The starting design is an antibody Fv directed at an MDMPI C-terminal domain-containing protein from Thermomonosporaceae. Every structure and binding outcome here is a computational prediction, and none comes from an assay.

Target sequence: MDDGRTPELRLAALAAHLSARRLDVGLDSRGLRVRKAQAKGHVEDTISCRVRPEDGGRLWYFTSGGEPIAPADRVTDAAVFVLGHLAGEGR

Starting design: VH: EVKLVESGGGLVKPGGSLKLSCAASGFNFDGYVHSWIRQTPEKRLEWVATIYLIEGFTYYPDSVKGRFTISKDNARNTLYLQMSSLRSGDTALYYCTRFDVFDPESVVWGQGTTVTVSS VL: DVLMTQTPLSLPVSLGDQASISCRSSQSFRFFNGNNPVEWYLQKPGQSPKLLIYKTSNRASGVPDRFSGSGSGTDFTLKISRVEAEDLGVYYCFQNNFTHLTFGSGTKLEIK

A model of the two together, with the target as the first chain:
Amino acid sequence: MDDGRTPELRLAALAAHLSARRLDVGLDSRGLRVRKAQAKGHVEDTISCRVRPEDGGRLWYFTSGGEPIAPADRVTDAAVFVLGHLAGEGR
Amino acid sequence: EVKLVESGGGLVKPGGSLKLSCAASGFNFDGYVHSWIRQTPEKRLEWVATIYLIEGFTYYPDSVKGRFTISKDNARNTLYLQMSSLRSGDTALYYCTRFDVFDPESVVWGQGTTVTVSS
Amino acid sequence: DVLMTQTPLSLPVSLGDQASISCRSSQSFRFFNGNNPVEWYLQKPGQSPKLLIYKTSNRASGVPDRFSGSGSGTDFTLKISRVEAEDLGVYYCFQNNFTHLTFGSGTKLEIK
């Protein structure tokens, strides 16, 4: 319970930044769901936060496909990436 | 036992400054989002500051932005509210709180510390 | 920011009555279905506010089933099916959109 809620807090911070940028958000045990409305349907992904061994064991955000997004201490960069990621998937 | 204990309230003149403290115990301080909520004499509940501990991001309503600063000292498990340019409308009982957006039932309120701004 | 407009401000009742309190947000929330971050609190004299309902409709532990929350879009409601003496006090609706916290102005539930 006190064992490091750091990934959850990092997802909450990202959720706040994405919500401010008009994405729909939902957070549960699977991760941070994000959704952007499109002219036809919507585009969504689920963002996770976990240790990245390749970067000295630092926490990173990842797409549902496992693509690294940004270090979790760079939440603004992560939000920009997610916005671009959802725009690219919508193409 | 999870506890939040506020201190530092008192009587202050308009234009003055005051620093409130909130001592946390019984939980991992870094694992939660912390806020200051105040209750006016008219019994309105007003949010005044929030801090996300990992990045240190802070949020304030316009009514206090630029005058109030929330901060923390993780080594002491203590949350602070620095208030400046105080006005009579800042008179209230100030609560320290713990929120978790993903587990709202884990919310904790302290007992409050009173700030009175009067000439 | 999101304003929470709460009505009525005073709600006189007889014990056993149904009570209904409304809260309207100034804008829709950016949360998926059923996860709207609307909460209801009860504050009794001399006490800190106590959580009754979270995420619009979930009762907190220990809250009697005569309390129910509902709502969607911008309109939210707290209902008490049969008011008991222990239910008297001031009720607040509340929202948390991650960056800003907003309370309604309060509804005093009191004996007629």

HC and LC mark the binder's heavy and light chains, each numbered sequentially. The Fv straddles a target helix and the neighboring strands. Along the helix, HC Y52 rests on target A12, HC F57 on H17 and nearby V75, and LC F98 and T99 on A16. HC F102 spans helix and strand at target A12 and L27, while LC R30, F31 and F32 lie along the strand around V25. Salt bridges join HC E55 to target R10, HC D100 to target R5, and LC R30 to target D24. This design is the initial running best.

The first mutant is HC N28→T/HC F57→Y/LC F31→Y, and its predicted effect on affinity is detrimental. HC N28 only grazes target D2, whereas HC F57 covers target H17 and V75 and LC F31 covers V25. Adding hydroxyls to those rings may be costly against nonpolar surfaces, but the mutant has no reliable pose in which to check.

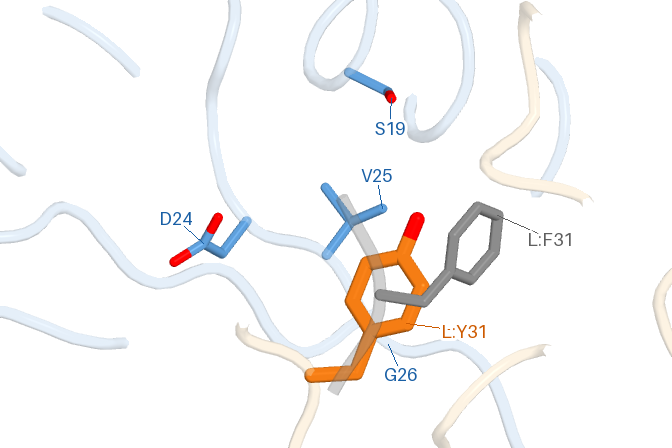
LC F31→Y beside target S19, D24, V25 and G26, with the old side chain gray, the new one orange and the target blue. Dashes in these pictures mark polar contacts in a single prediction; a bond that most other predictions lack is treated as absent in the text.

For HC Y59→A/LC F31→L/LC F32→D, predicted affinity goes down. HC Y59 merely brushes the helix, but the two LC rings cover the strands, with F32 reaching target D24 through G26, R33 and R35. Aspartate would offer less surface and bring negative charge near target D24, though the new placement is uncertain.

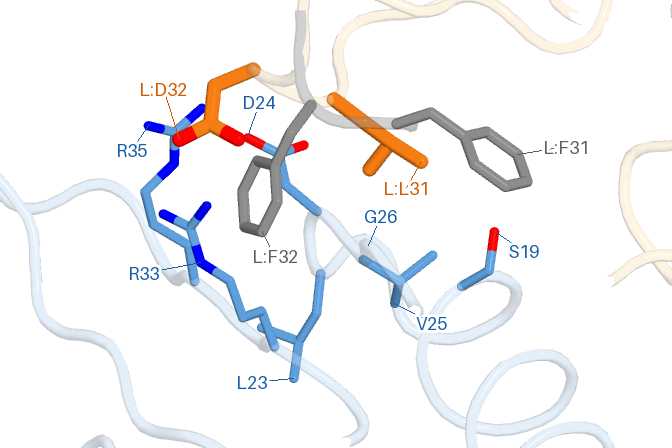
LC F31→L/LC F32→D laid onto the earlier design's pose, near target D24, V25, G26, R33 and R35.

Here's my read on HC G31→D/HC D100→H/LC R30→S: probably a large gain in predicted affinity. HC G31 hardly meets the target, whereas D31 lies against target R5 and hydrogen-bonds to T6, despite sitting near acidic D2 and D3. HC H100 trades the salt bridge for packing on target R5 and E8. LC S30 gives up the arginine's contacts, including the bridge to target D24, while LC T99 gains target A20. A better fit at the start of the helix may outweigh the losses, though no swap can be credited alone. This becomes the running best.

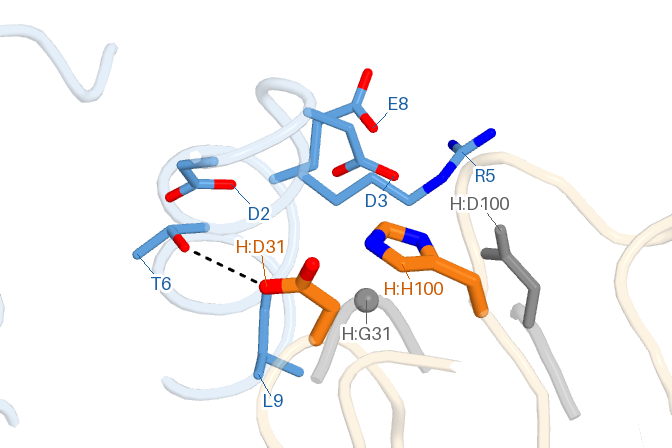
HC G31→D/HC D100→H among target D2, D3, R5, T6, E8 and L9.

Benchmarked against the running best, HC F102→M/LC F32→Q/LC N97→V ranks far lower for predicted binding. In the running best, HC F102 sits against target E8, L11, A12 and L27, LC F32 rests on G26, and LC N97 makes a backbone hydrogen bond to S19. Losing both rings could loosen the fit, but the mutant yields no trustworthy pose.

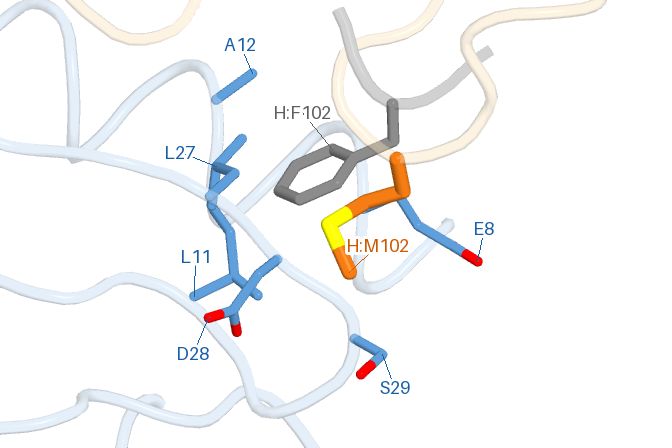
HC F102→M near target E8, L11, A12 and L27.

For HC D31→Y/HC D103→Q/LC F98→I, the computed verdict is strongly detrimental. HC D31 and D103 both attend target R5, the latter through a salt bridge, and the swaps remove both charges. LC F98 covers target A15, A16, V25 and L27, a span isoleucine may be too short for. With the new pose unresolved, these remain inferences.

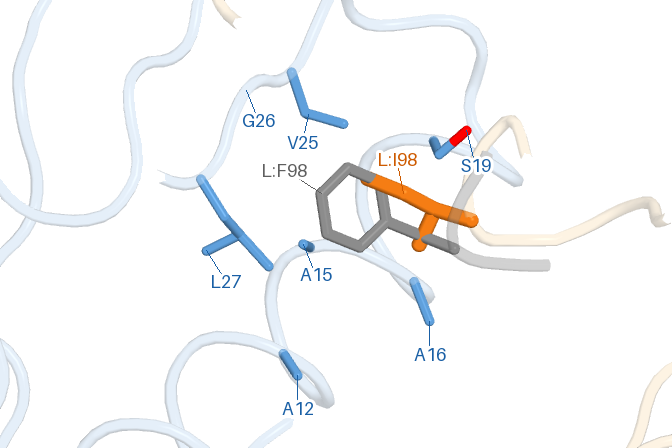
LC F98→I near target A15, A16, V25 and L27.

The predicted effect of HC D30→S/HC F102→W on affinity is severely detrimental. HC D30 only skims target L9, so suspicion falls on HC 102, between the helix and target L27. Tryptophan may be too bulky there, although no dependable pose emerges to show a clash.

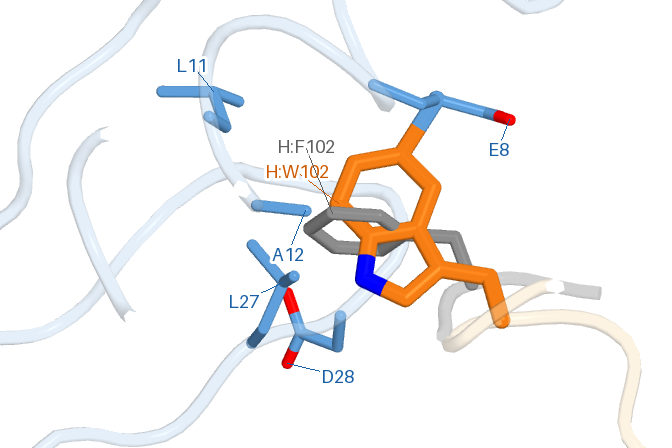
HC F102→W near target E8, L11, A12, L27 and D28.

With HC L53→F/LC F32→L/LC F98→Y, predicted affinity drops sharply. HC L53 lies on target L9, R10 and A13, LC F32 on G26, and LC F98 across helix and strand. The swaps add bulk, remove a ring and add a hydroxyl, respectively. The mutant cannot be placed with confidence, so the cause stays open.

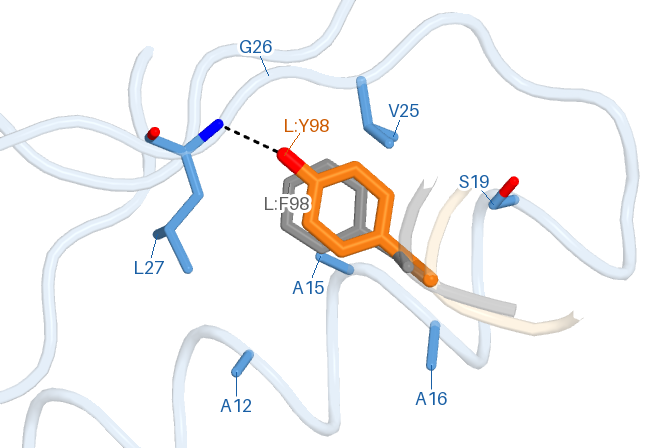
LC F98→Y near target A15, A16, S19, V25 and L27.

My read on HC Y32→L/HC L53→I/LC N97→D is a probable large loss in predicted affinity. The swaps alter a light touch on target R5 and L9, reshape a side chain lying on the helix, and put a charge beside target S19. The old contacts single out no culprit, and the new ones are unknown.

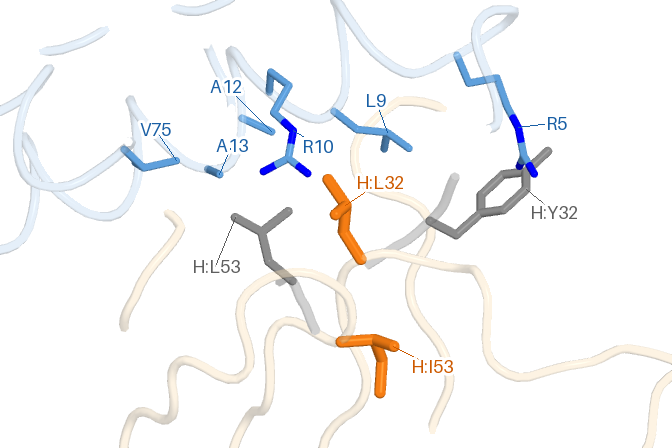
HC Y32→L/HC L53→I near target R5, L9, R10 and A13.

Set against the running best, HC F57→L/LC F31→D/LC F98→P ranks much lower for predicted binding. Rings disappear from target H17 and V75, from the patch around A15 and L27, and from the strands, where LC F31 now covers D24 through G26 and R33 through R35. So much lost surface plausibly explains why no convincing pose forms.

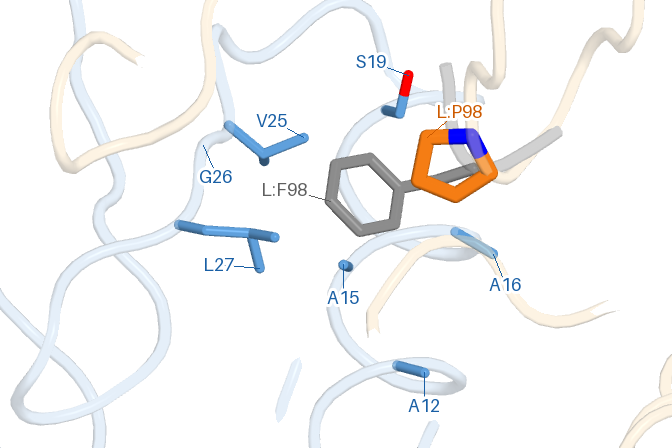
LC F98→P laid onto the earlier design's pose, near target A15, A16, V25 and L27.

HC D31→G/HC F57→D/LC S30→L receives a computed verdict of detrimental. HC G31 surrenders target R5 and T6, keeping only a faint touch on L9. HC D57 hydrogen-bonds to target H17 but leaves V75, and LC 30 holds no steady contact either way. The new polar bond apparently cannot repay the losses.

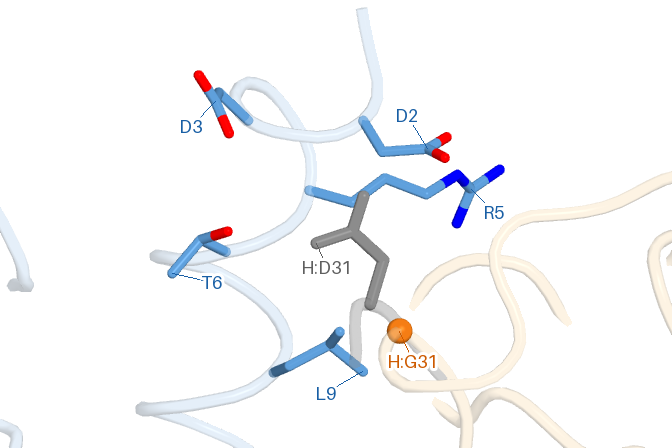
HC D31→G near target D2, D3, R5, T6 and L9.

For HC L53→I/HC F57→L/LC F31→Y, the predicted effect on affinity is strongly detrimental. HC I53 lifts off the helix, and HC L57 leaves target H17 and V75 to graze A13. LC Y31 retains only target R35 from the phenylalanine's broad footprint. Even conservative swaps can together thin an interface considerably.

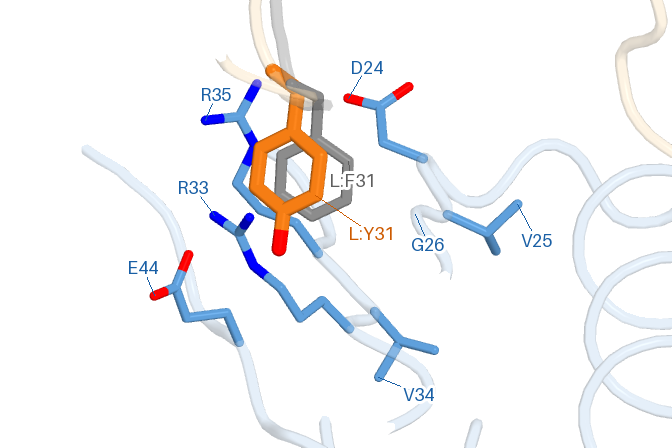
LC F31→Y near target D24, V25, G26, R33, V34 and R35.

Predicted affinity for HC L53→V/HC Y59→G/LC F32→Q goes down. The old residues touch the helix around target L9, A13 and A16 and the strand at G26, while none of the replacements keeps a steady contact. HC F57 shifts from target V75 to A16, and HC E55 loses its bridge to target R10, suggesting that the HC loop has slipped.

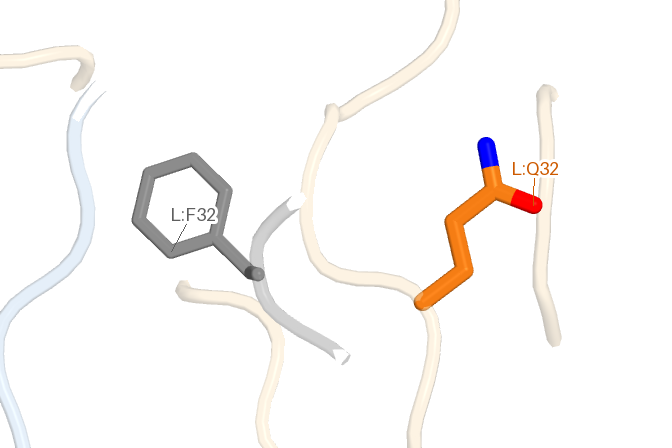
LC F32→Q with the old binder laid onto the new pose, and no target residue close enough to be drawn.

My read on HC V101→F/HC F102→L is a probable gain in predicted affinity. HC V101 reaches only target L27, whereas F101 spans A12 and L27. HC L102 releases target L11 and A12, keeps E8 and L27, and adds D28. In effect the ring moves one position along the loop, where it may fit better between helix and strand. Both swaps join the running best.

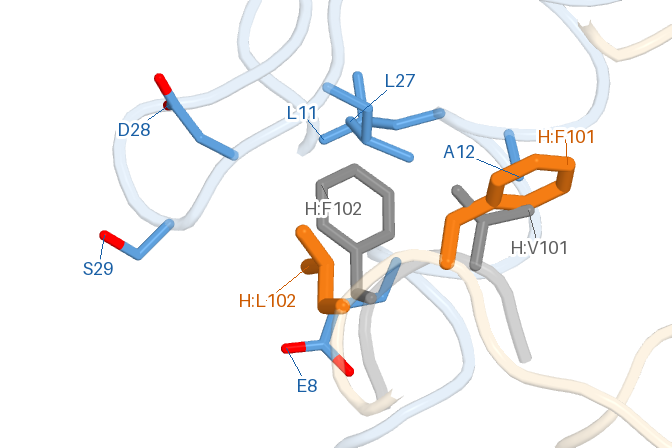
HC V101→F/HC F102→L near target E8, L11, A12, L27 and D28.

Compared with the running best, HC L53→H/HC H100→E ranks far lower for predicted binding. HC H100 lies against target R5 and E8 and hydrogen-bonds to E8, which a glutamate would likely repel. HC H53 also brings polarity to a position facing target L9 and A13. No firm pose is available to test either idea.

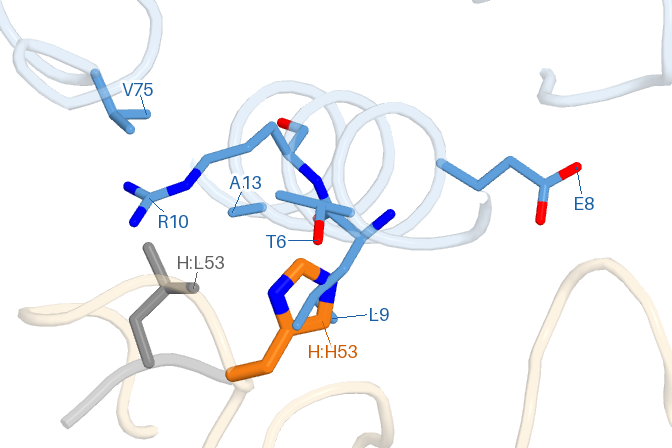
HC L53→H laid onto the earlier design's pose, near target L9, R10 and A13.

For HC L102→M/LC F98→Y, the computed verdict is essentially inconsequential. HC M102 keeps the leucine's contacts and adds target S29. LC Y98 keeps the ring's footprint and hydrogen-bonds to the backbone of target L27. Meanwhile HC L53 loses target L9 and R10, and LC T99 loses A20, perhaps cancelling the gains. Methionine and tyrosine each appeared at these positions in heavy losses, so their neighbors and companion swaps seem to matter. The running best stands.

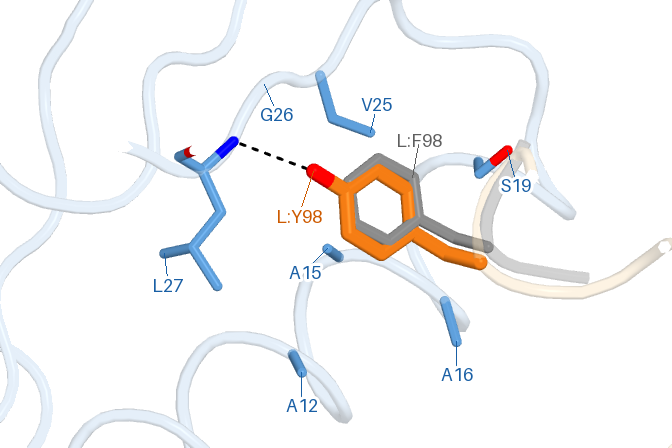
LC F98→Y beside target A15, A16, V25, G26 and L27.

The predicted effect of HC V33→I/HC L53→I/LC N33→S on affinity is beneficial. The longer HC I33 turns a glancing touch on target L9 into real packing. HC I53 largely withdraws from the helix, but HC I54 gains target T6 and L9. LC 33 has no steady contact before or after, LC F98 gains target S19, and LC T99 loses A20. HC I53 also featured in heavy losses, so it may work here because other residues take over target L9. All three swaps enter the running best.

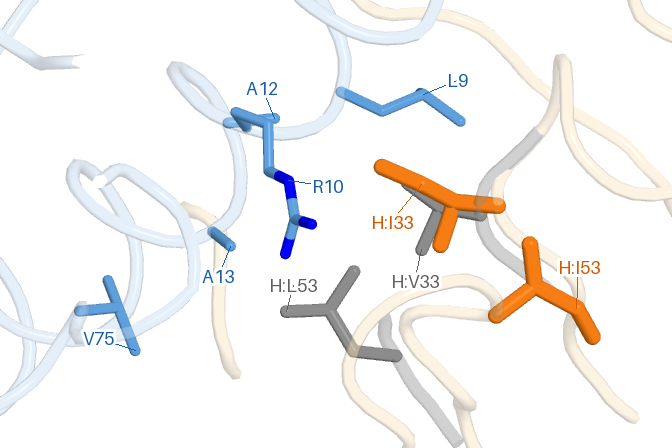
HC V33→I/HC L53→I near target L9, R10, A12 and A13.

With HC D30→N/HC Y59→V, predicted affinity stays about the same. HC 30 skims target L9 either way. HC V59 vacates target A16, and HC F57 moves there from V75, while LC T99 gains target S19 and A20 as LC F98 loses S19. The contacts seem merely redistributed, and neither swap is kept.

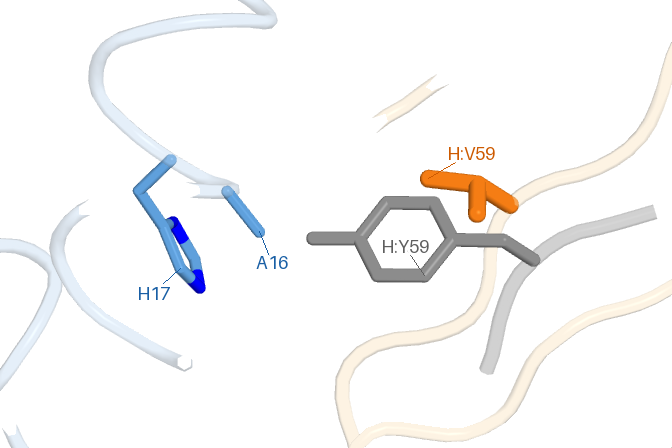
HC Y59→V near target A16 and H17.

The overall best carries HC G31→D/V33→I/L53→I/D100→H/V101→F/F102→L and LC R30→S/N33→S. It is predicted to bind far better than the start, with a confidently modelled interface.

Final design: VH: EVKLVESGGGLVKPGGSLKLSCAASGFNFDDYIHSWIRQTPEKRLEWVATIYIIEGFTYYPDSVKGRFTISKDNARNTLYLQMSSLRSGDTALYYCTRFHFLDPESVVWGQGTTVTVSS VL: DVLMTQTPLSLPVSLGDQASISCRSSQSFSFFSGNNPVEWYLQKPGQSPKLLIYKTSNRASGVPDRFSGSGSGTDFTLKISRVEAEDLGVYYCFQNNFTHLTFGSGTKLEIK

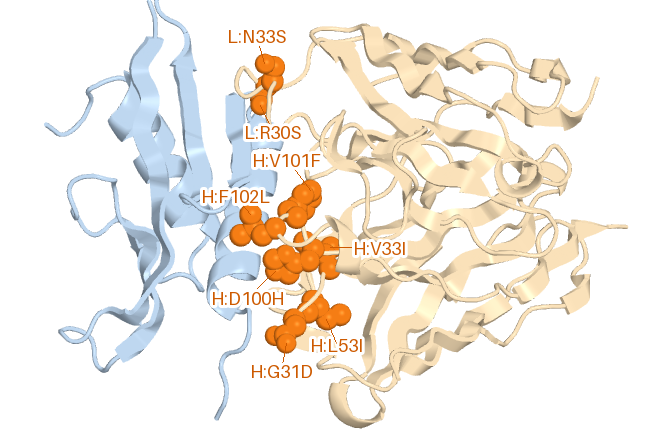
The whole final complex, with the target pale blue, the binder pale orange and side chains that differ from the start as orange spheres.

The predictions favor a binder that covers the target's alanine-rich helix face and adjoining strand with nonpolar side chains. HC F101 and LC F98 supply rings that link the helix to target L27, supported by a flexible aliphatic residue at HC 102. HC I33 and I54 cover target L9, and HC Y52 lies over A12, A13 and A16. Phenylalanine is favored at HC 57, facing target H17 and V75, and at LC 31 and 32, over the strands. Every mutant replacing one of these three fares worse, though always alongside other swaps.

Around that core, the predictions favor matched polar partners: HC D31 and D103 at target R5, HC E55 at R10, HC H100 at E8, and LC N97 bonding through the backbone at S19. The starting salt bridge to target D24 appears dispensable, and HC 30 and 59 allow some latitude. They argue against glutamate at HC 100, tryptophan at HC 102, removing the acids around target R5, and stripping rings from the core without a neighbor to cover the vacated surface.